# Mutating a nanobody against a Paracoccus MmcQ/YjbR family protein

The target is a MmcQ/YjbR family DNA-binding protein from Paracoccus.

Target sequence: MTPPLKQDLVSAKRDWHFHSMSRELVNDLCARQPGAAWSDPWGEGHDCWKVGGKIFALIGAASETVSVKTASPEMAELLIQTGVAERAKYLHRSWVAVPLDSAPDELLHRIRASYKLIRDKLPKRLRDGLELS

Starting nanobody: QVQLQESGGGLVQPGGSLRLSCAASGRTSNIYSASWFRQAPGKEREFVAVAFVKSGSTFYADSVQGRFTVSRDDAKNTVYLQMNSLKPEDTAVYYCAILVIRPDGTTQYYWGQGTQVTVSA

Co-folded model of the target and the binder:
Amino acid sequence: MTPPLKQDLVSAKRDWHFHSMSRELVNDLCARQPGAAWSDPWGEGHDCWKVGGKIFALIGAASETVSVKTASPEMAELLIQTGVAERAKYLHRSWVAVPLDSAPDELLHRIRASYKLIRDKLPKRLRDGLELS
Amino acid sequence: QVQLQESGGGLVQPGGSLRLSCAASGRTSNIYSASWFRQAPGKEREFVAVAFVKSGSTFYADSVQGRFTVSRDDAKNTVYLQMNSLKPEDTAVYYCAILVIRPDGTTQYYWGQGTQVTVSA
């Protein structure tokens, strides 16, 4: 069973090293968004990212995914069906959970898309104070 | 609150090496990450490398993996980018950036002025 062994070795290495680096990388990507604010609302190691008081990205305490908003429930289903993301628990059906070990460009794209969707619904006064990234 | 000063850029032949430095001054507490970006003429600014303060981990764009090394000297509040095996496509203005995430949740991203790297064919 050579293929399962190779896959197991790669998965174990990615889980240990990439999960640690990927969480920090995702937090870095979220923090770069104009007006982004971090919080840990339960004090348990969550990373909650907001703009204008609204969440655009969330990483659970022991999570291996970042939850982000998509344009629609239909877009979310497409991303799930194609294997890009998973269903985001406890969030509206337009949200998905993207693996933290996804390619950095994919993570950035999903974070920016979520940020823009949330930002665009803020009152104009708040939006005018934000810089497009 | 934080000022960044890049240095070490210049003209180099393909295959050569350069070491960029980025000195941080001011209020340097709560640094989350230090990173390098670059922008070639007519192109969008792109990620190059990042070093995370807490874990010491580093991460690189695919295009520079194995050739570039980002490092930090905490005593000098300085971030370095060692660039080896340089190629003409590495020609760009290189920017360092520092991300601060404070305990109250506020974030601030600081950019340097940029330093030119030119790799002539």

All structures here are computed models, and the binding outcomes drawn from them are predictions, not measurements.

## Ser33 to Asn, Phe52 to Met

Problem: How does the nanobody fare with an amide in CDR1 and a flexible chain replacing a CDR2 ring?

Solution: It is predicted to bind far more weakly, so the starting design remains the parent sequence. Ser33 hydrogen-bonds to target Asp28, and Phe52 rests against target Glu24, Leu25 and Asp28. The candidate cannot be placed reliably, so disruption of this patch is only an inference.

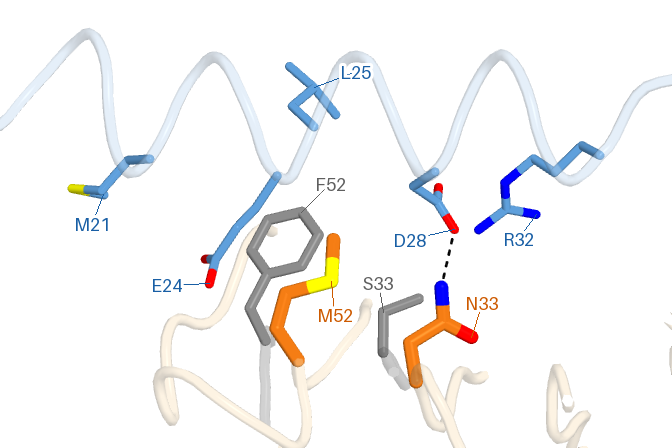
Phe52 to Met and Ser33 to Asn (old gray, new orange), with target Met21, Glu24, Leu25, Asp28 and Arg32 (blue). In every panel, a dashed line is a polar contact in that particular model; the text goes by what most predictions agree on, which may be fewer bonds.

## Phe59 to Gly, Leu99 to His

Problem: What follows from glycine in CDR2 and histidine in CDR3?

Solution: Predicted binding is much weaker, and the parent sequence stays. Phe59 covers target Met21, Leu25 and Pro104, while Leu99 lies against target Asp28 and Ala31. No dependable complex emerges, possibly because both mutations remove nonpolar surface.

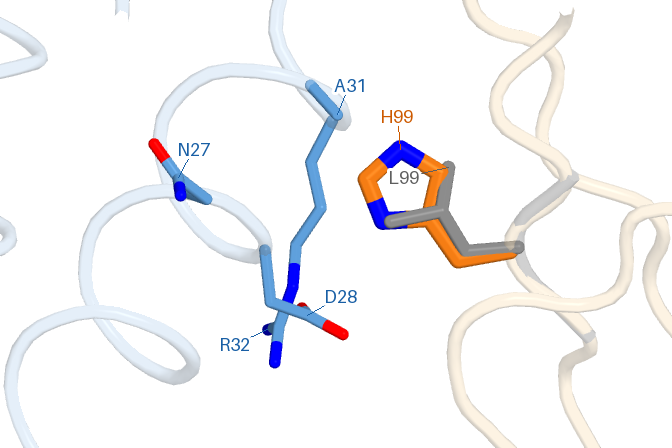
Leu99 to His, overlaid on the earlier pose, with target Asn27, Asp28, Ala31 and Arg32.

## Lys54 to Arg, Arg102 to Leu

Problem: What if CDR2 exchanges one positive residue for another and CDR3 loses a charge?

Solution: This candidate is predicted to bind more tightly and becomes the parent sequence. Either residue at 54 only grazes target Glu24, and neither residue at 102 makes lasting contact. The contacts do not explain the gain.

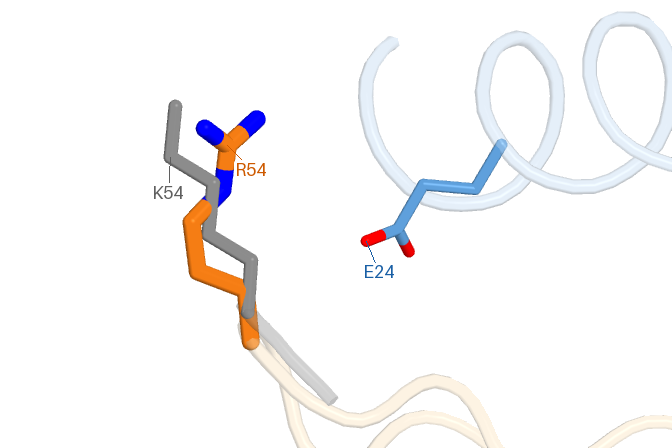
Lys54 to Arg, with target Glu24.

## Tyr32 to Glu, Ser57 to Trp, Phe59 to Ile

Problem: How does an acid in CDR1 combine with two resized CDR2 side chains?

Solution: The combination is predicted to bind more weakly and is dropped. In a shifted pose, Trp57 and Ile59 reach beyond target Met21, and binder Glu44 pairs with target Arg112. However, Glu32 loses tyrosine's contacts with target Glu24 and Asn27, binder Ile101 leaves target Trp49, and binder Glu46 nears the like-charged target Asp105. These costs may outweigh the gains.

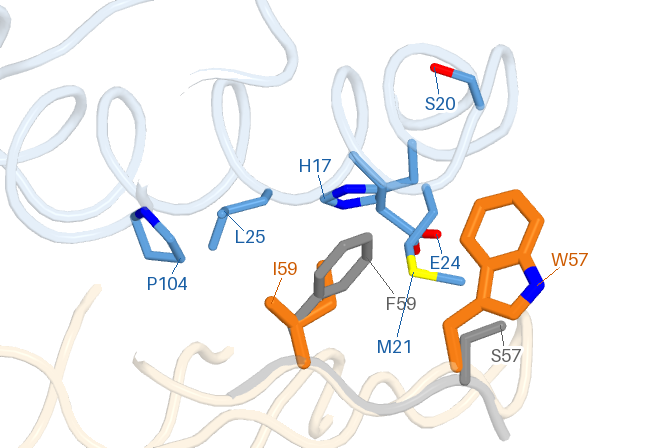
Ser57 to Trp and Phe59 to Ile, old binder overlaid on the new pose, with target Ser20, Met21, Glu24 and Leu25.

## Leu99 to Phe, Gly105 to Asn

Problem: What do two larger residues do in CDR3?

Solution: Modelled binding weakens sharply, and neither is kept. Leu99 fits against target Asp28 and Ala31, and Gly105 bonds backbone to backbone with target Trp38. Crowding or an altered loop shape could be responsible, but there is no trustworthy pose to check.

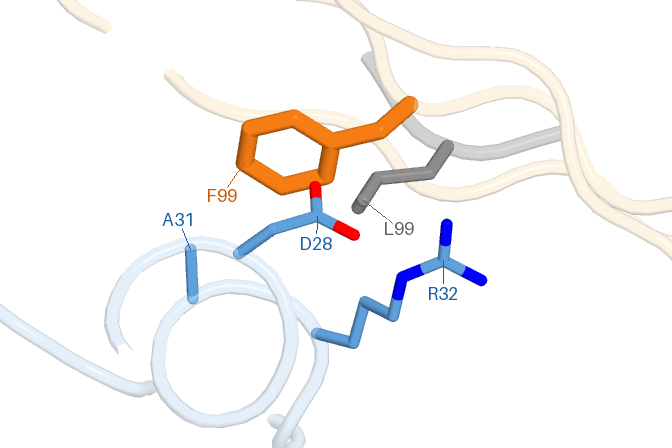
Leu99 to Phe, with target Asp28, Ala31 and Arg32.

## Thr28 to Val, Phe59 to Ile, Tyr109 to Asn

Problem: What happens when CDR1 loses a hydroxyl and CDR2 and CDR3 each lose a ring?

Solution: The nanobody is predicted to bind more tightly, and all three mutations carry forward. Ile59 touches target Leu25 as well as Met21, suggesting that a branched chain suits this nonpolar patch. Asn109 preserves tyrosine's packing and hydrogen bond with target Arg32, and position 28 still makes no stable contact. The pose shifts, and binder Tyr32 stops packing against target Glu24. No single mutation can be credited.

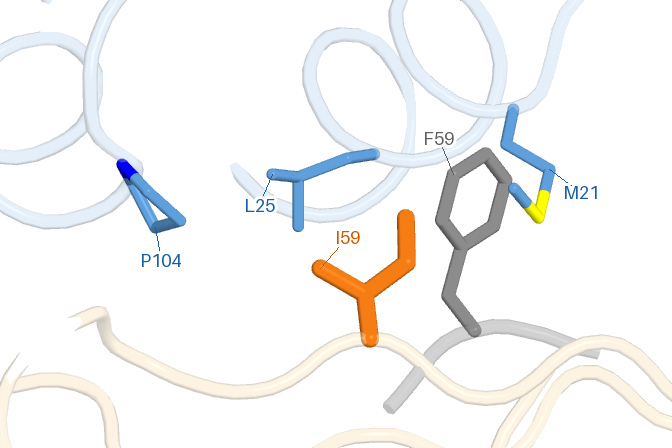
Phe59 to Ile, with target Met21, Leu25 and Pro104.

## Phe52 to Asp, Ser55 to Arg, Leu102 to Gln

Problem: What comes of opposite charges in CDR2 and an amide in CDR3?

Solution: The candidate is predicted to bind far more weakly and is set aside. It docks differently, with Asp52 losing the ring's contacts with target Leu25 and Asp28 and facing likely repulsion from target Glu24. Arg55 trades serine's bond to that glutamate for a salt bridge with target Asp47, but lies near the positive target Arg23. Position 102 stays unengaged.

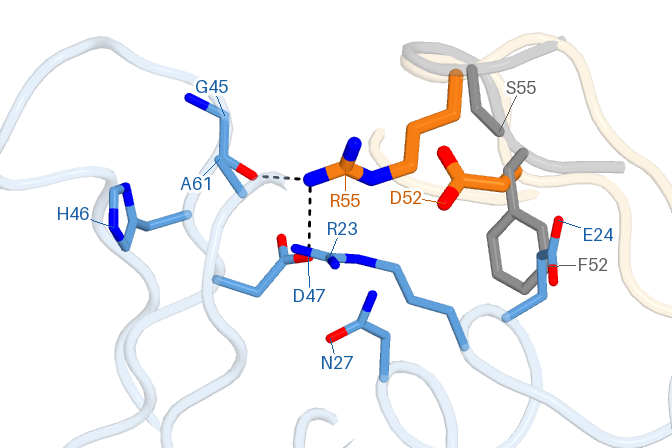
Ser55 to Arg and Phe52 to Asp, old binder overlaid on the new pose, with target Arg23, Glu24 and Asp47.

## Ile59 to Phe, Thr107 to Ser

Problem: What if CDR2 regains its ring while CDR3 sheds a methyl group?

Solution: Weaker binding is predicted, so the parent sequence stands. Phe59 adds contact with target Ser22, but Ser107 loses threonine's packing against target Trp49 and its bond to the target Ala36 backbone. Binder Tyr32 also loses its bond to the target Glu24 backbone. Either mutation could be responsible.

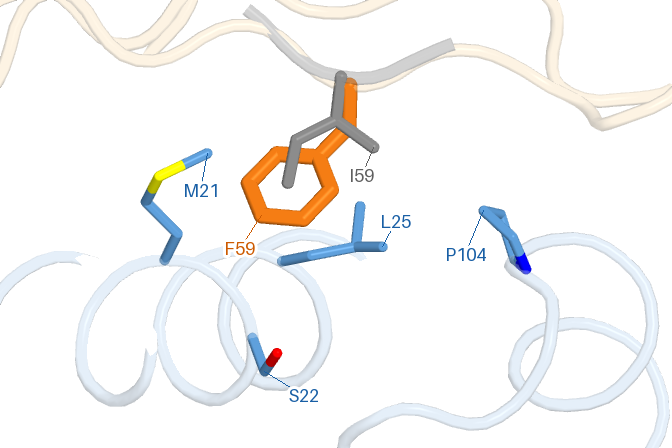
Ile59 to Phe, with target Met21, Ser22, Leu25 and Pro104.

## Phe52 to Leu, Ser57 to Ala

Problem: How do two smaller, nonpolar side chains fare in CDR2?

Solution: This candidate is predicted to bind more tightly and is the new parent sequence. Leu52 keeps target Glu24 and Leu25 but releases Asp28, and Ala57 still meets target Met21. Target Glu24 gains hydrogen bonds from the backbones of binder Arg54 and Ser55, plus packing from binder Tyr32. Reduced bulk may let the loop settle around this glutamate.

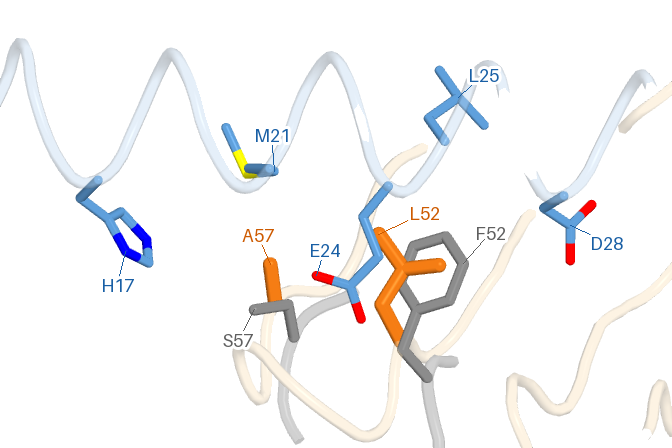
Phe52 to Leu and Ser57 to Ala, with target Met21, Glu24, Leu25 and Asp28.

## Ser55 to Asn, Pro103 to Ser

Problem: What results from an amide in CDR2 and a proline removed from CDR3?

Solution: Predicted affinity falls steeply, and both mutations are discarded. Ser55 holds target Glu24 through side chain and backbone, whereas Asn55 merely brushes it. Binder Arg54 swaps its backbone bond to that glutamate for a salt bridge, and binder Leu52 leaves target Leu25. Position 103 makes no lasting contact either way, though proline may shape its loop.

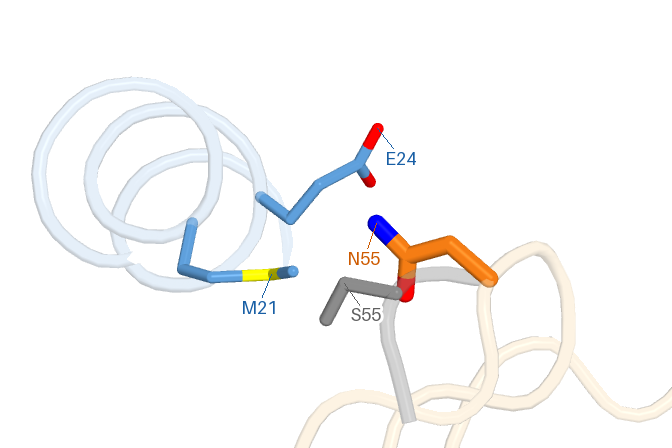
Ser55 to Asn, with target Met21 and Glu24.

## Ser55 to Asn, Thr106 to Arg

Problem: How does the same CDR2 amide behave alongside a CDR3 arginine?

Solution: It too is predicted to bind much more weakly and is not kept. Position 106 remains unengaged, while binder positions 54 and 55 again lose their hydrogen bonds to target Glu24. The repetition suggests that asparagine fits poorly where serine sat.

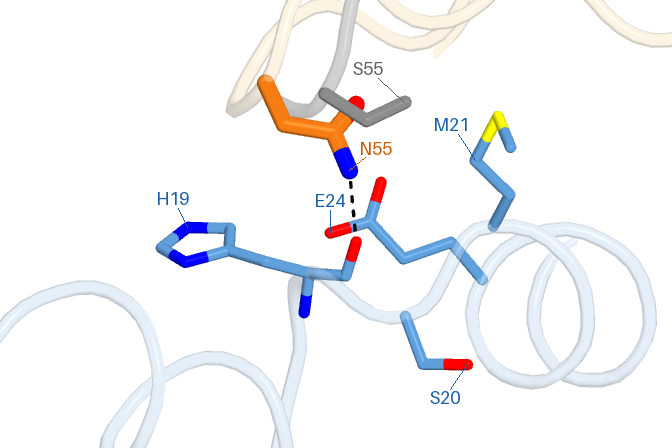
Ser55 to Asn, with target His19, Ser20, Met21 and Glu24.

## Ser35 to His, Arg54 to Asn

Problem: What do a ring in CDR1 and a neutral amide in CDR2 bring?

Solution: Computed binding is far weaker, leaving the parent sequence unchanged. His35 keeps serine's bond to target Arg32 and adds target Asp28, while Asn54 picks up target Phe18. Yet the pose shifts, parting binder Tyr32 from target Glu24 and binder Phe37 from target Arg32. The new contacts apparently cannot replace the old.

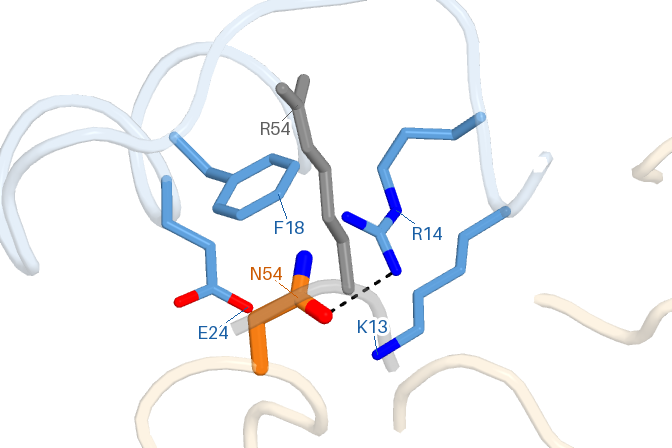
Arg54 to Asn, with target Lys13, Arg14, Phe18 and Glu24.

## Ser55 to His, Thr107 to Asn

Problem: What if larger polar groups replace hydroxyls in CDR2 and CDR3?

Solution: The candidate is predicted to bind more weakly and is dropped. His55 leans on target Glu24 without serine's hydrogen bonds. Asn107 bonds to the target backbone at Ala31 and Ala36 but loses target Trp49, perhaps for lack of threonine's methyl group.

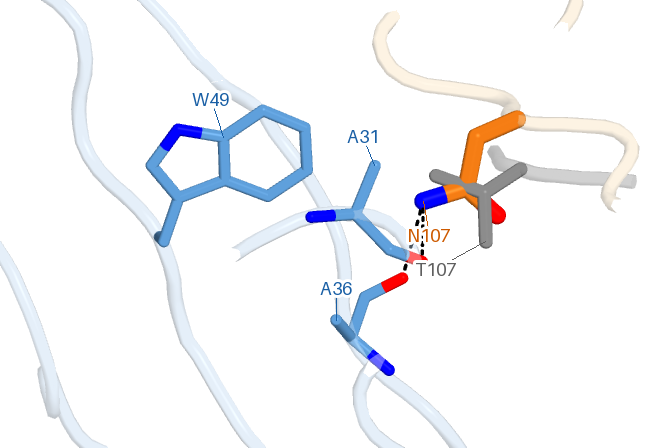
Thr107 to Asn, with target Ala31, Ala36 and Trp49.

## Ile98 to Trp, Asn109 to Asp

Problem: How does CDR3 respond to a large ring and an acid?

Solution: Binding is expected to weaken, and neither carries forward. Asp109 forms a salt bridge with target Arg32 but, lacking asparagine's side-chain donor, loses the bond to the target Ala31 backbone. The pose shifts, and binder Tyr32 leaves target Glu24. Position 98 has no stable target contact but could act indirectly.

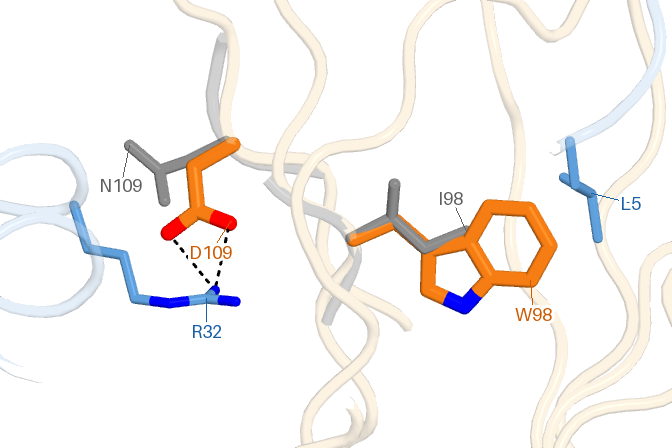
Asn109 to Asp and Ile98 to Trp, old binder overlaid on the new pose, with target Leu5 and Arg32.

## Ser35 to Pro, Arg54 to Lys

Problem: What follows from proline in CDR1 and lysine's return to CDR2?

Solution: This nanobody is predicted to bind far more weakly, so the parent sequence stays. Pro35 touches target Arg32 without serine's hydrogen bond. In a shifted pose, Lys54 gains a salt bridge with target Asp15, but binder Tyr32 loses target Glu24 and Asp28, which may matter more.

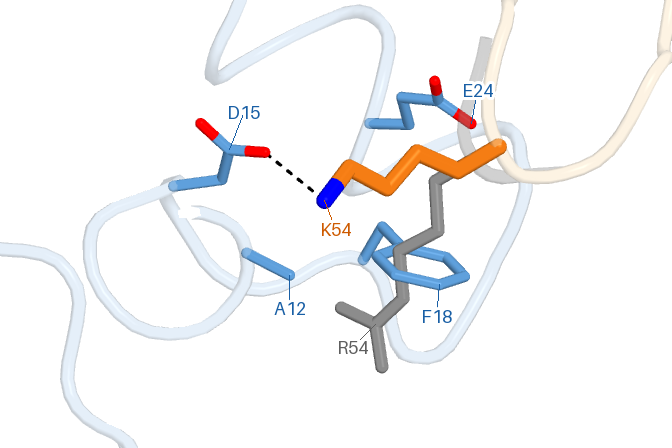
Arg54 to Lys, old binder overlaid on the new pose, with target Asp15, Phe18 and Glu24.

## Ser55 to Asp, Leu99 to Pro

Problem: What do an acid in CDR2 and a proline in CDR3 do?

Solution: Much weaker binding is predicted, and both are discarded. The model finds no convincing arrangement. Asp55 might repel target Glu24, serine's bonding partner, and Pro99 might bend CDR3 and forfeit leucine's fit against target Asp28 and Ala31.

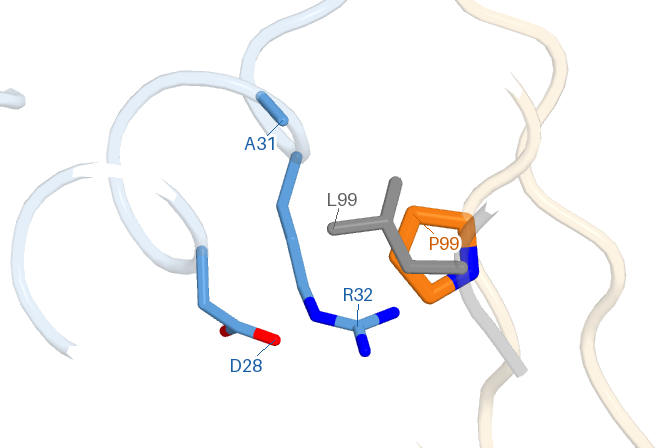
Leu99 to Pro, overlaid on the earlier pose, with target Asp28, Ala31 and Arg32.

## What the predictions favor

The best design carries Thr28 to Val, Phe52 to Leu, Lys54 to Arg, Ser57 to Ala, Phe59 to Ile, Arg102 to Leu and Tyr109 to Asn. It is predicted to bind far more tightly than the start, with a confidently modelled interface.

Final sequence: QVQLQESGGGLVQPGGSLRLSCAASGRVSNIYSASWFRQAPGKEREFVAVALVRSGATIYADSVQGRFTVSRDDAKNTVYLQMNSLKPEDTAVYYCAILVILPDGTTQNYWGQGTQVTVSA

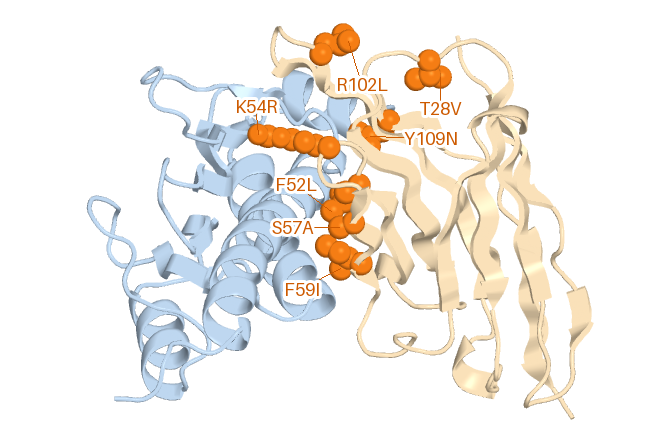
The final complex, with the target pale blue, the binder pale orange and mutated side chains as orange spheres.

Because mutations always came in groups, preferences at single positions are inferences. Along the target helix bearing Met21, Glu24 and Leu25, the predictions favor aliphatic side chains on the binder: Leu52, Ala57 and Ile59. They also favor a small hydroxyl at binder position 55, which joins the CDR2 backbone in holding target Glu24.

Binder Tyr32 lays its ring against the same helix, while the small polar Ser33, Ser35 and Asn109 hydrogen-bond to target Arg32. In CDR3, nonpolar Leu99 and Ile101 and branched Thr107 together cover target Ala31 and Trp49, and binder Gly105 pairs with the target Trp38 backbone. The framework adds packing through Phe37 and Phe47, and a salt bridge from Glu44 to target Arg112.

The predictions disfavor candidates that put acids near target Glu24 or replace binder Ser35, Ser55, Leu99 or Thr107. They also disfavor gaining a salt bridge at the expense of established packing and hydrogen bonds.